# Side-chain replacements in a nanobody against Bacillota acylphosphatase

Target, an acylphosphatase from Bacillota: MFRLFKKKEKIKRELPPGTIRKEFHFEGNVQNIGFRFEVQSHAMPLGITGYAKNNDDGSVTAELQGSEKNINKVIKSLQNINRIQIDSMTEKEIPLDYYENDFYILY

Starting nanobody, numbered sequentially along the chain: EVQLVESGGGLVQPGRSLTLSCAASGFTSPIVFMGWYRQAPGKQRELVAAIVGDRPAYADSVKGRFTISRDNAKNSIYLQMNSLRPEDTALYYCAAGTFEDDRLYWGQGTQVTVSS

Modelled complex:
């Protein structure tokens, strides 16, 4: 994560109709295996913003914002990665973020 | 000490090509992610292309024009930029990460300017 920029102007974004935001909780072999990089790299081409974060208990939280179809594409792609084992995945819809412009990895 | 060193930026005319290079050193674990970000004046930084494991991924704005490649023997990645447009003008940063801590390490950036 590149946080060295000292000044960043926050611009409220106009989001496409149908934009939703979902919070996902992943359990399994999902830490220290490049999972958050996979989420980011699948989200990027689809214009999905959000973040992925490792939790202290070994799980990963991710928030994905974009069209529901594109969010589902990311999730399907992650489920097809053989080295990553998702034992449990829960999701819920959460409020939109109007200032987020990229997909970040949080620590 | 981890270091990422970019090179290959410059001033070019629209429609021409450039190749950016990024050499990585000092990593004690295998690199799982290598990528290129760019930041244009007045805009926020965006991921342009990345390799995660062996899989390349591209932003829609560059797909078909840019190609990322990796030389594991040299711990290097390259970004071949074809059919350059003025909107590709930006400071381009190399980034890399490992399995062990999932953090990104960053280079200093190399400037690409596409102008008549």
């Amino acid at each position: 994560m590149f946080r060295l920029f000292k000044k960043k102007e926050k611009i409220k974004r106009e989001l496409p109709p149908g934009t939703i935001r979902k919070e996902f909780h992943f359990e399994g072999n999902v830490q220290n295996i490049g999972f958050r990089f996979e989420v980011q790299s699948h989200a990027m081409p689809l214009g999905i913003t959000g973040y992925a974060k490792n939790n202290d208990d070994g799980s990963v939280t991710a928030e994905l914002q974009g069209s529901e179809k594109n969010i589902n594409k990311v999730i399907k792609s992650l489920q097809n990665i053989n080295r990553i084992q998702i034992d449990s995945m829960t999701e819920k819809e959460i409020p939109l973020d109007y200032y987020e412009n990229d997909f970040y990895i949080l620590y | 000490e981890v270091q990422l060193v970019e090179s290959g930026g410059g001033l070019v005319q629209p429609g021409r090509s450039l190749t950016l290079s990024c050499a990585a050193s000092g990593f004690t674990s295998p690199i799982v992610f290598m990528g290129w970000y760019r930041q244009a004046p007045g805009k926020q930084r965006e991921l342009v292309a990345a390799i995660v494991g062996d899989r390349p991924a591209y932003a829609d704005s560059v797909k078909g024009r840019f190609t990322i490649s990796r030389d594991n023997a040299k711990n290097s990645i390259y970004l071949q930029m074809n059919s350059l447009r003025p909107e590709d003008t930006a400071l381009y940063y190399c980034a890399a990460g490992t399995f062990e801590d999932d953090r990104l390490y960053w280079g200093q950036g190399t400037q690409v300017t596409v102008s008549s």

All structures and binding effects here are model predictions, and experiments might show something different.

## R103→Q

R103, in the nanobody's CDR3, lay against target Y107. In terms of predicted binding, R103→Q was a large improvement over the starting design, and it was carried forward. The glutamine only grazed Y107, but nanobody D101 gained a salt bridge and a backbone hydrogen bond to target R36. Removing a nearby positive charge may have freed D101 to pair with that arginine.

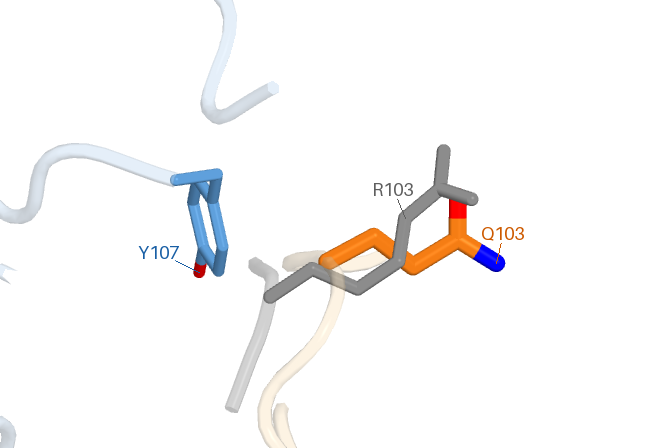
R103→Q beside target Y107, with the old side chain in gray, the new one in orange and the target in blue. These views use one predicted model apiece and draw its polar contacts as dashes; some don't hold up in repeat predictions, and the text doesn't count them.

## Y58→W

Y58 in CDR2 made only glancing contact with target M44 and P45. The computed outcome of Y58→W was a loss of binding. Tryptophan engaged those residues no better, and the salt bridge from nanobody D101 to target R36 disappeared, perhaps because the larger ring shifted the pose.

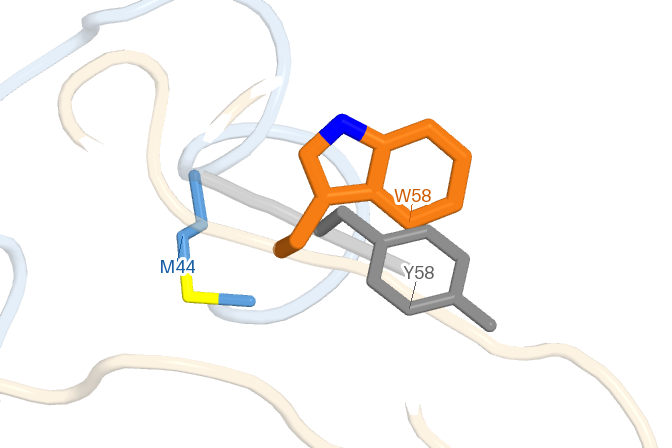
Y58→W near target M44.

## F33→T/T98→S

F33 in CDR1 rested on target F37, which T98 in CDR3 just brushed. With F33→T/T98→S, engagement of the target was predicted to be severely impaired. No reliable bound arrangement emerged. Losing the contact between two aromatic rings is a plausible cause, though this variant could not separate the replacements.

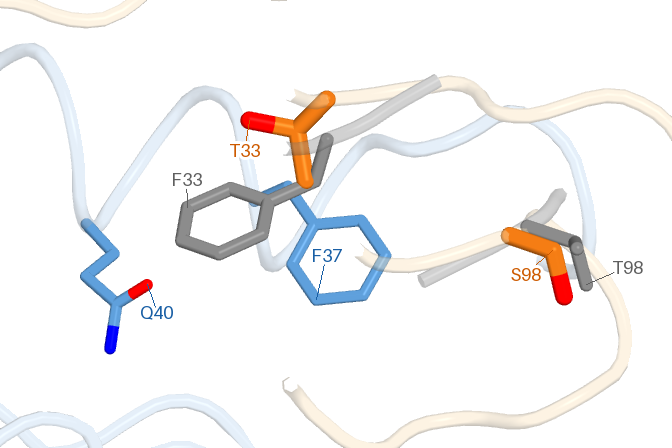
F33→T/T98→S with target F37 and Q40.

## A57→N

A57 in CDR2 sat against S41 and P45 on a target helix. With the best design so far as the baseline, A57→N sharply lowered predicted affinity. The nanobody could not be placed with confidence, which suggests that a site suited to a methyl group had little room for an amide.

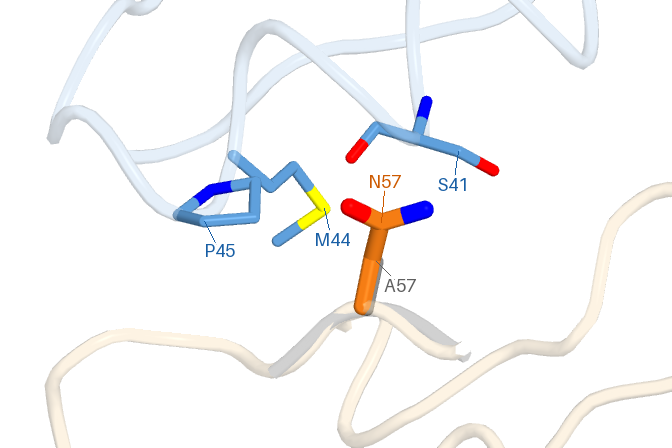
A57→N with target S41, M44 and P45.

## V52→Q

V52 in CDR2 contacted target F37 and E38. For modelled binding, V52→Q was a long step backward from the best design so far. The complex was too uncertain to assign contacts. Valine probably supplies a compact, nonpolar surface beside F37 that the longer, polar glutamine cannot match.

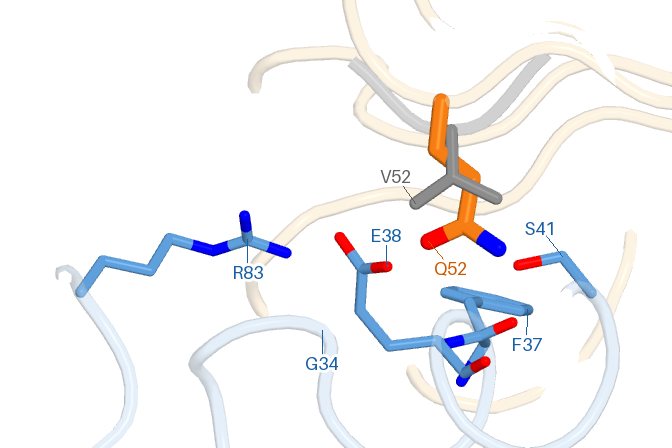
V52→Q laid onto the earlier design's pose, near target F37, E38 and S41.

## T98→S

Nanobody T98, at the edge of target F37, was next replaced alone. The predicted result of T98→S was weaker binding. Serine still skimmed F37, but nanobody D101 lost both bonds to target R36, while nanobody D102 gained hydrogen bonds to target R36 and N54. Threonine's branching may help shape CDR3. The loss was milder than with F33→T/T98→S, implying that F33→T had added damage of its own.

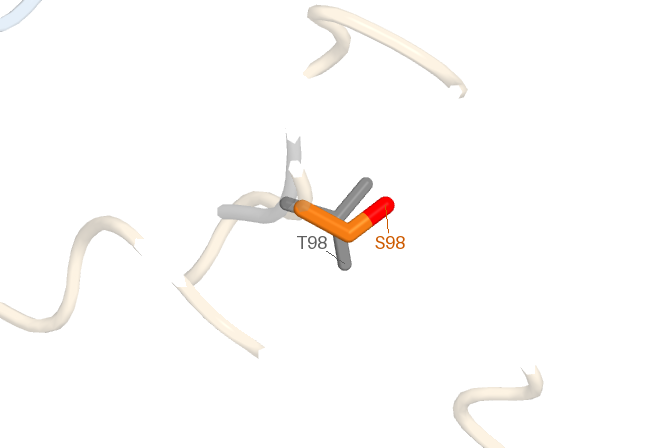
T98→S, with no target residue close enough to be drawn.

## L104→G

L104 in CDR3 leaned on target F37. Once the nanobody took on L104→G, its expected engagement was greatly impaired, and no dependable pose remained. Glycine removes the hydrophobic side chain and loosens the backbone, and either effect could have been responsible.

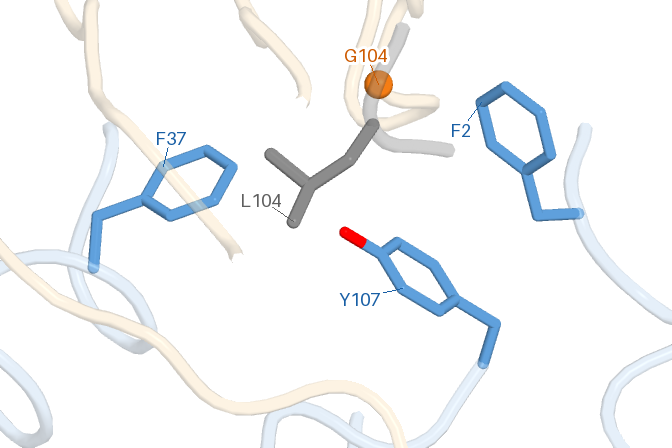
L104→G with target F2, F37 and Y107.

## V32→F

V32 in CDR1 also touched target F37. Against the best design so far, V32→F raised predicted affinity, and it was kept alongside R103→Q. Phenylalanine retained F37 and reached target G34 and R83, while nanobody V52 picked up target S41. The ring seems to have filled space that valine left open.

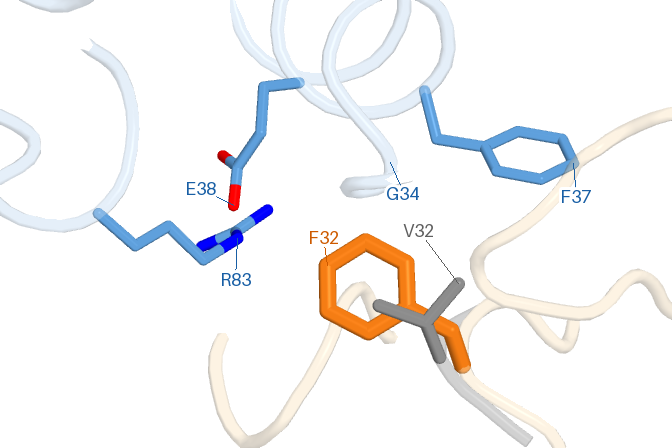
V32→F with target G34, F37, E38 and R83.

## A57→L

In the updated design, nanobody A57 rested on target S41. In computed binding, A57→L was a step backward. Leucine extended to target M44 and P45, and nanobody F32 reached target E38. However, framework residues Y37 and L47 both lost their hold on target Q40, and L47 lost a backbone hydrogen bond to target D102. The added bulk probably levered the framework away.

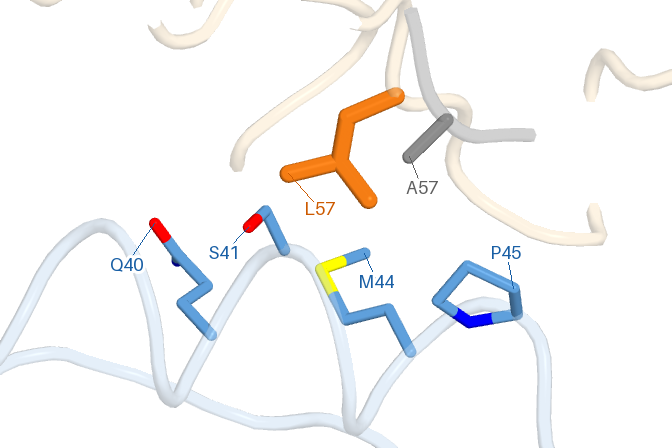
A57→L with target Q40, S41, M44 and P45.

## Y58→N/F99→M

Nanobody Y58 lay at the fringe of target M44 and P45. F99 in CDR3 nestled against target I33 and R83, with a backbone-to-backbone hydrogen bond to G34. The modelled outcome of Y58→N/F99→M was a gain in binding, and both replacements were carried forward.

The new residues kept the same partners, and framework Q44 added a hydrogen bond to the backbone of target Y99. Flexible methionine may fit more comfortably, but the contacts explain little, and neither replacement can be credited alone.

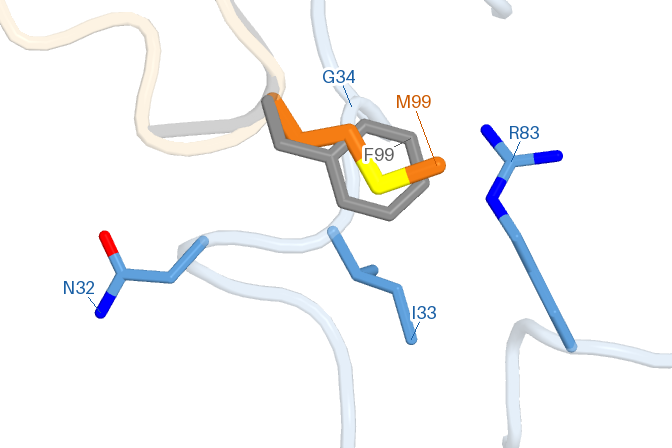
F99→M with target N32, I33, G34 and R83.

## Q103→K

Nanobody Q103 had only marginal contact with target Y107. With Q103→K, engagement was predicted to be roughly preserved, and glutamine stayed in the design. Lysine was just as peripheral. Nanobody D101 gained packing against target R36, while Q44 lost its bond to target Y99. That bond appears dispensable, and positive charge alone seems not to explain the earlier disadvantage of R103, so arginine's shape may have mattered too.

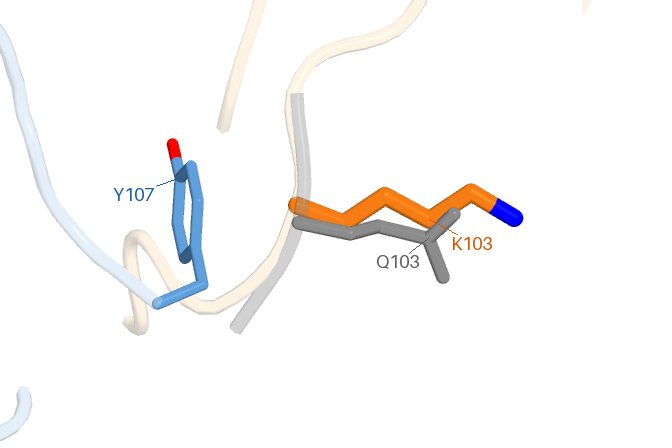
Q103→K beside target Y107.

## V52→E

Nanobody V52 now touched target F37, E38 and S41. Relative to the best design so far, V52→E lowered computed affinity steeply, leaving no trustworthy pose. Repulsion from E38 may have contributed, but neutral glutamine had also fared badly, so the likelier shared problem was a long, polar side chain in a snug site.

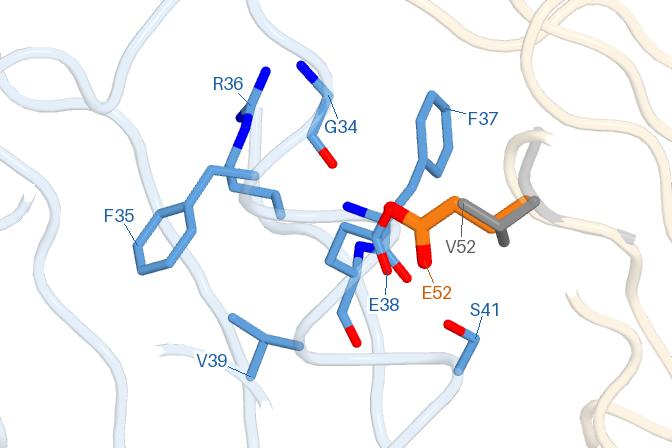
V52→E laid onto the earlier design's pose, among target residues including F37, E38 and S41.

## A59→F

A59 in CDR2 sat against target M44. In terms of predicted binding, A59→F was a major setback. The ring spread over target S41, M44 and P45, and nanobody D102 formed a salt bridge with target R36. Meanwhile, framework Y37 lost its hydrogen bond to target Q40, and Q44 traded target K10 and Y99 for Y104. As at position 57, bulk against the helix apparently displaced the framework.

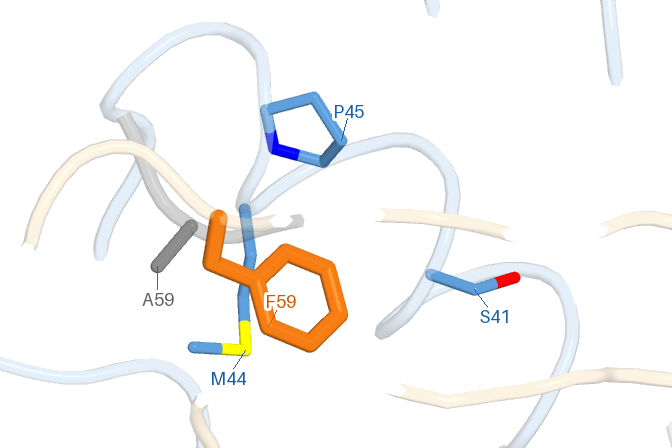
A59→F with target S41, M44 and P45.

## D102→P

D102 in CDR3 scarcely reached target Y107. The expected outcome of D102→P was a loss of binding. Proline gained contact with target F37 and a backbone hydrogen bond to Y107, while nanobody Q44 let go of target Y99. These contacts do not readily explain the loss, though proline may have constrained the loop unfavorably.

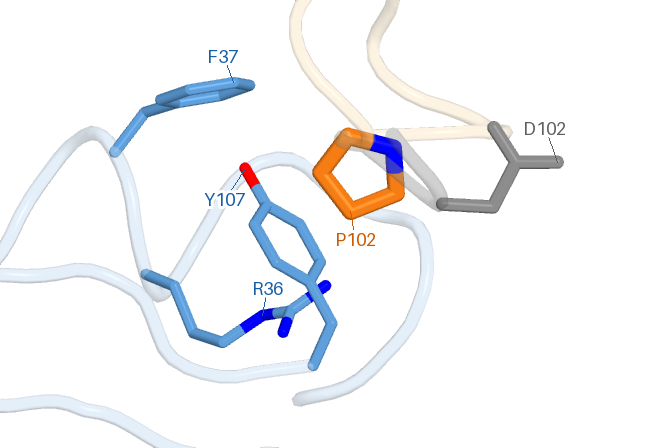
D102→P with target R36, F37 and Y107, the old nanobody laid onto the new pose.

## A57→W

Nanobody A57, still against target S41, was changed to tryptophan. With A57→W in place, modelled engagement was badly impaired. The indole lay on target M44 and P45 instead of S41. CDR1 and CDR3 picked up contacts, but framework Y37 lost its bond to target Q40, and Q44 lost interactions with target Y99 and N101. This again pointed to a size limit.

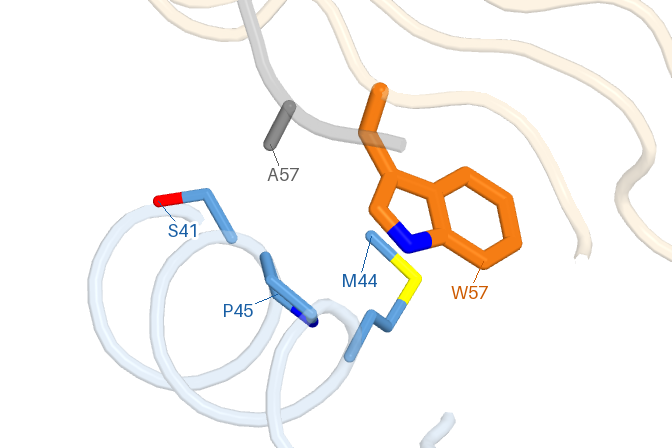
A57→W with target S41, M44 and P45.

## A57→M/D101→R

Nanobody A57 touched target S41, while D101 lay on target F37 and held R36 through a salt bridge and a backbone hydrogen bond. Compared with the best design so far, A57→M/D101→R greatly lowered predicted affinity.

Methionine covered target S41, M44 and P45, and arginine only grazed target N32 and R36. Nanobody D102 took over the salt bridge, and Q44 lost several contacts. Crowding at 57 and charge repulsion at 101 are both plausible, in unknown proportions.

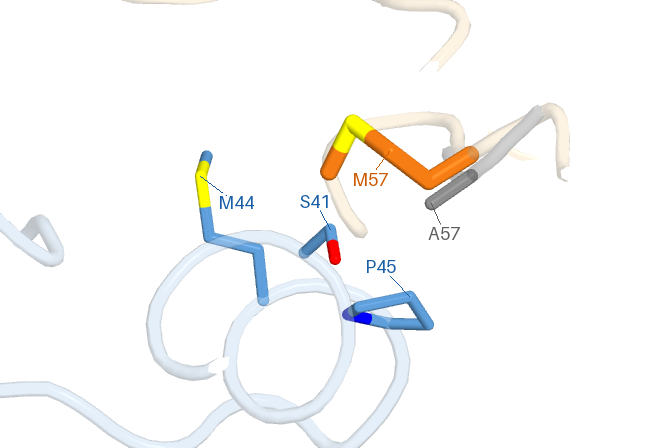
A57→M with target S41, M44 and P45.

## D101→F

Here nanobody D101, the partner of target R36 and F37, changed alone. For computed binding, D101→F was a step down from the best design so far. Phenylalanine hardly met R36, and nanobody M99 lost its backbone bond to target G34. Nanobody D102 again paired with R36, and framework E46 reached target D102, but these contacts apparently could not make up for the aspartate at 101.

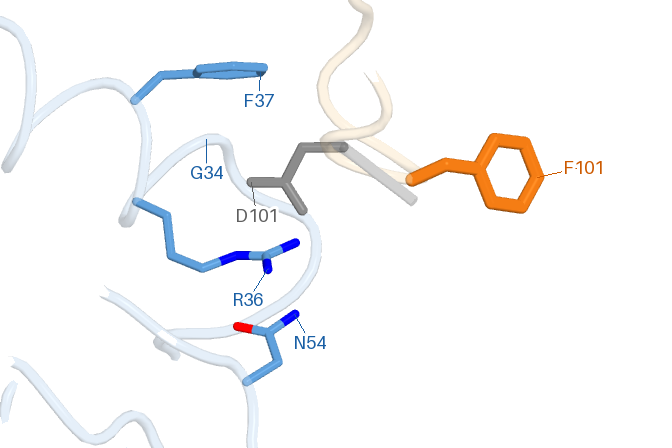
D101→F with target G34, R36, F37 and N54.

## A59→V

The methyl group of nanobody A59 rested on target M44. The predicted consequence of A59→V was reduced binding. Valine kept that contact, but the hydrogen bonds from framework Y37 to target Q40 and from Q44 to target Y99 were lost. Even modest extra bulk seemed too much, though it cost less than phenylalanine.

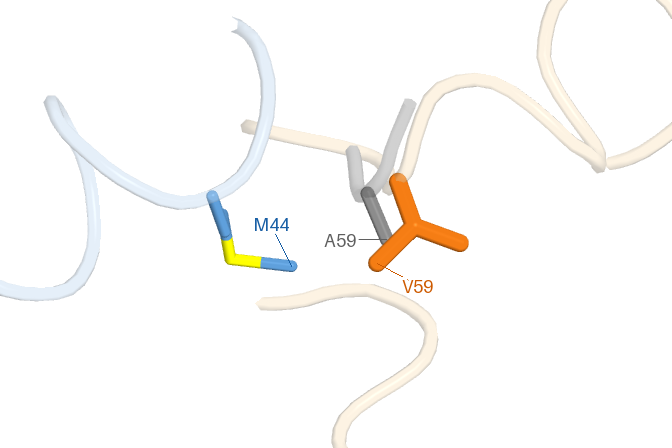
A59→V beside target M44.

## E100→G

E100 in CDR3 lightly brushed target N32 and R36. With E100→G, engagement was expected to remain about the same, and the replacement was not carried forward. Glycine kept only a faint contact with N32, suggesting that the glutamate side chain contributed little.

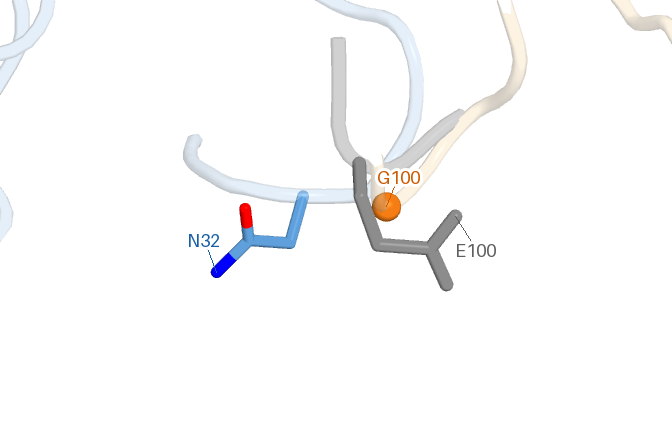
E100→G near target N32.

## V32→F/Y58→N/F99→M/R103→Q

The best design overall combined these four replacements. It was predicted to bind far better than the starting nanobody, and its interface was modelled with confidence.

Final sequence: EVQLVESGGGLVQPGRSLTLSCAASGFTSPIFFMGWYRQAPGKQRELVAAIVGDRPANADSVKGRFTISRDNAKNSIYLQMNSLRPEDTALYYCAAGTMEDDQLYWGQGTQVTVSS

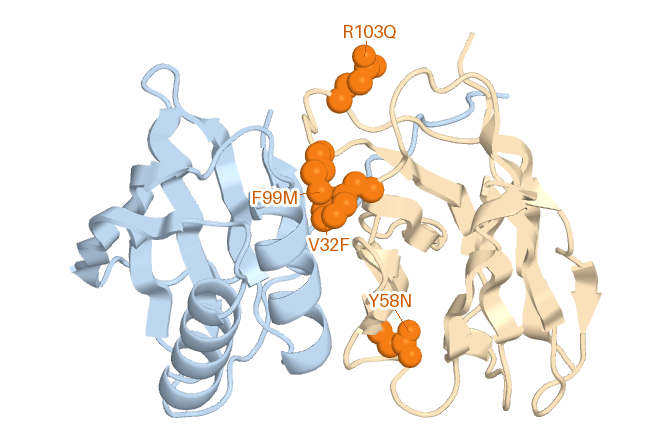
The whole final complex, with the target in pale blue, the nanobody in pale orange and the side chains that differ from the start as orange spheres.

## What this target wants from a binder

The predictions favor hydrophobic side chains around target F37: phenylalanines at nanobody positions 32 and 33, a compact valine at 52 and leucine at 104. Beside this cluster, they favor aspartate at 101 to pair with target R36, threonine at 98, and glutamine or lysine over arginine at 103. Methionine at 99, against target I33 and R83, was favored together with asparagine at 58.

Along the target helix from S41 to P45, alanine was preferred at both 57 and 59, probably because it lets framework Y37 and L47 stay close to target Q40. Nanobody R55 also bonded to target E38, S41 and H42, although it was never varied.

The models argue against enlarging 57 or 59, putting a long polar residue at 52, removing the side chain at 104 or giving up the acid at 101, as well as against tryptophan at 58 and proline at 102. Extra bulk paid off at 32, where it added contacts without costing any elsewhere.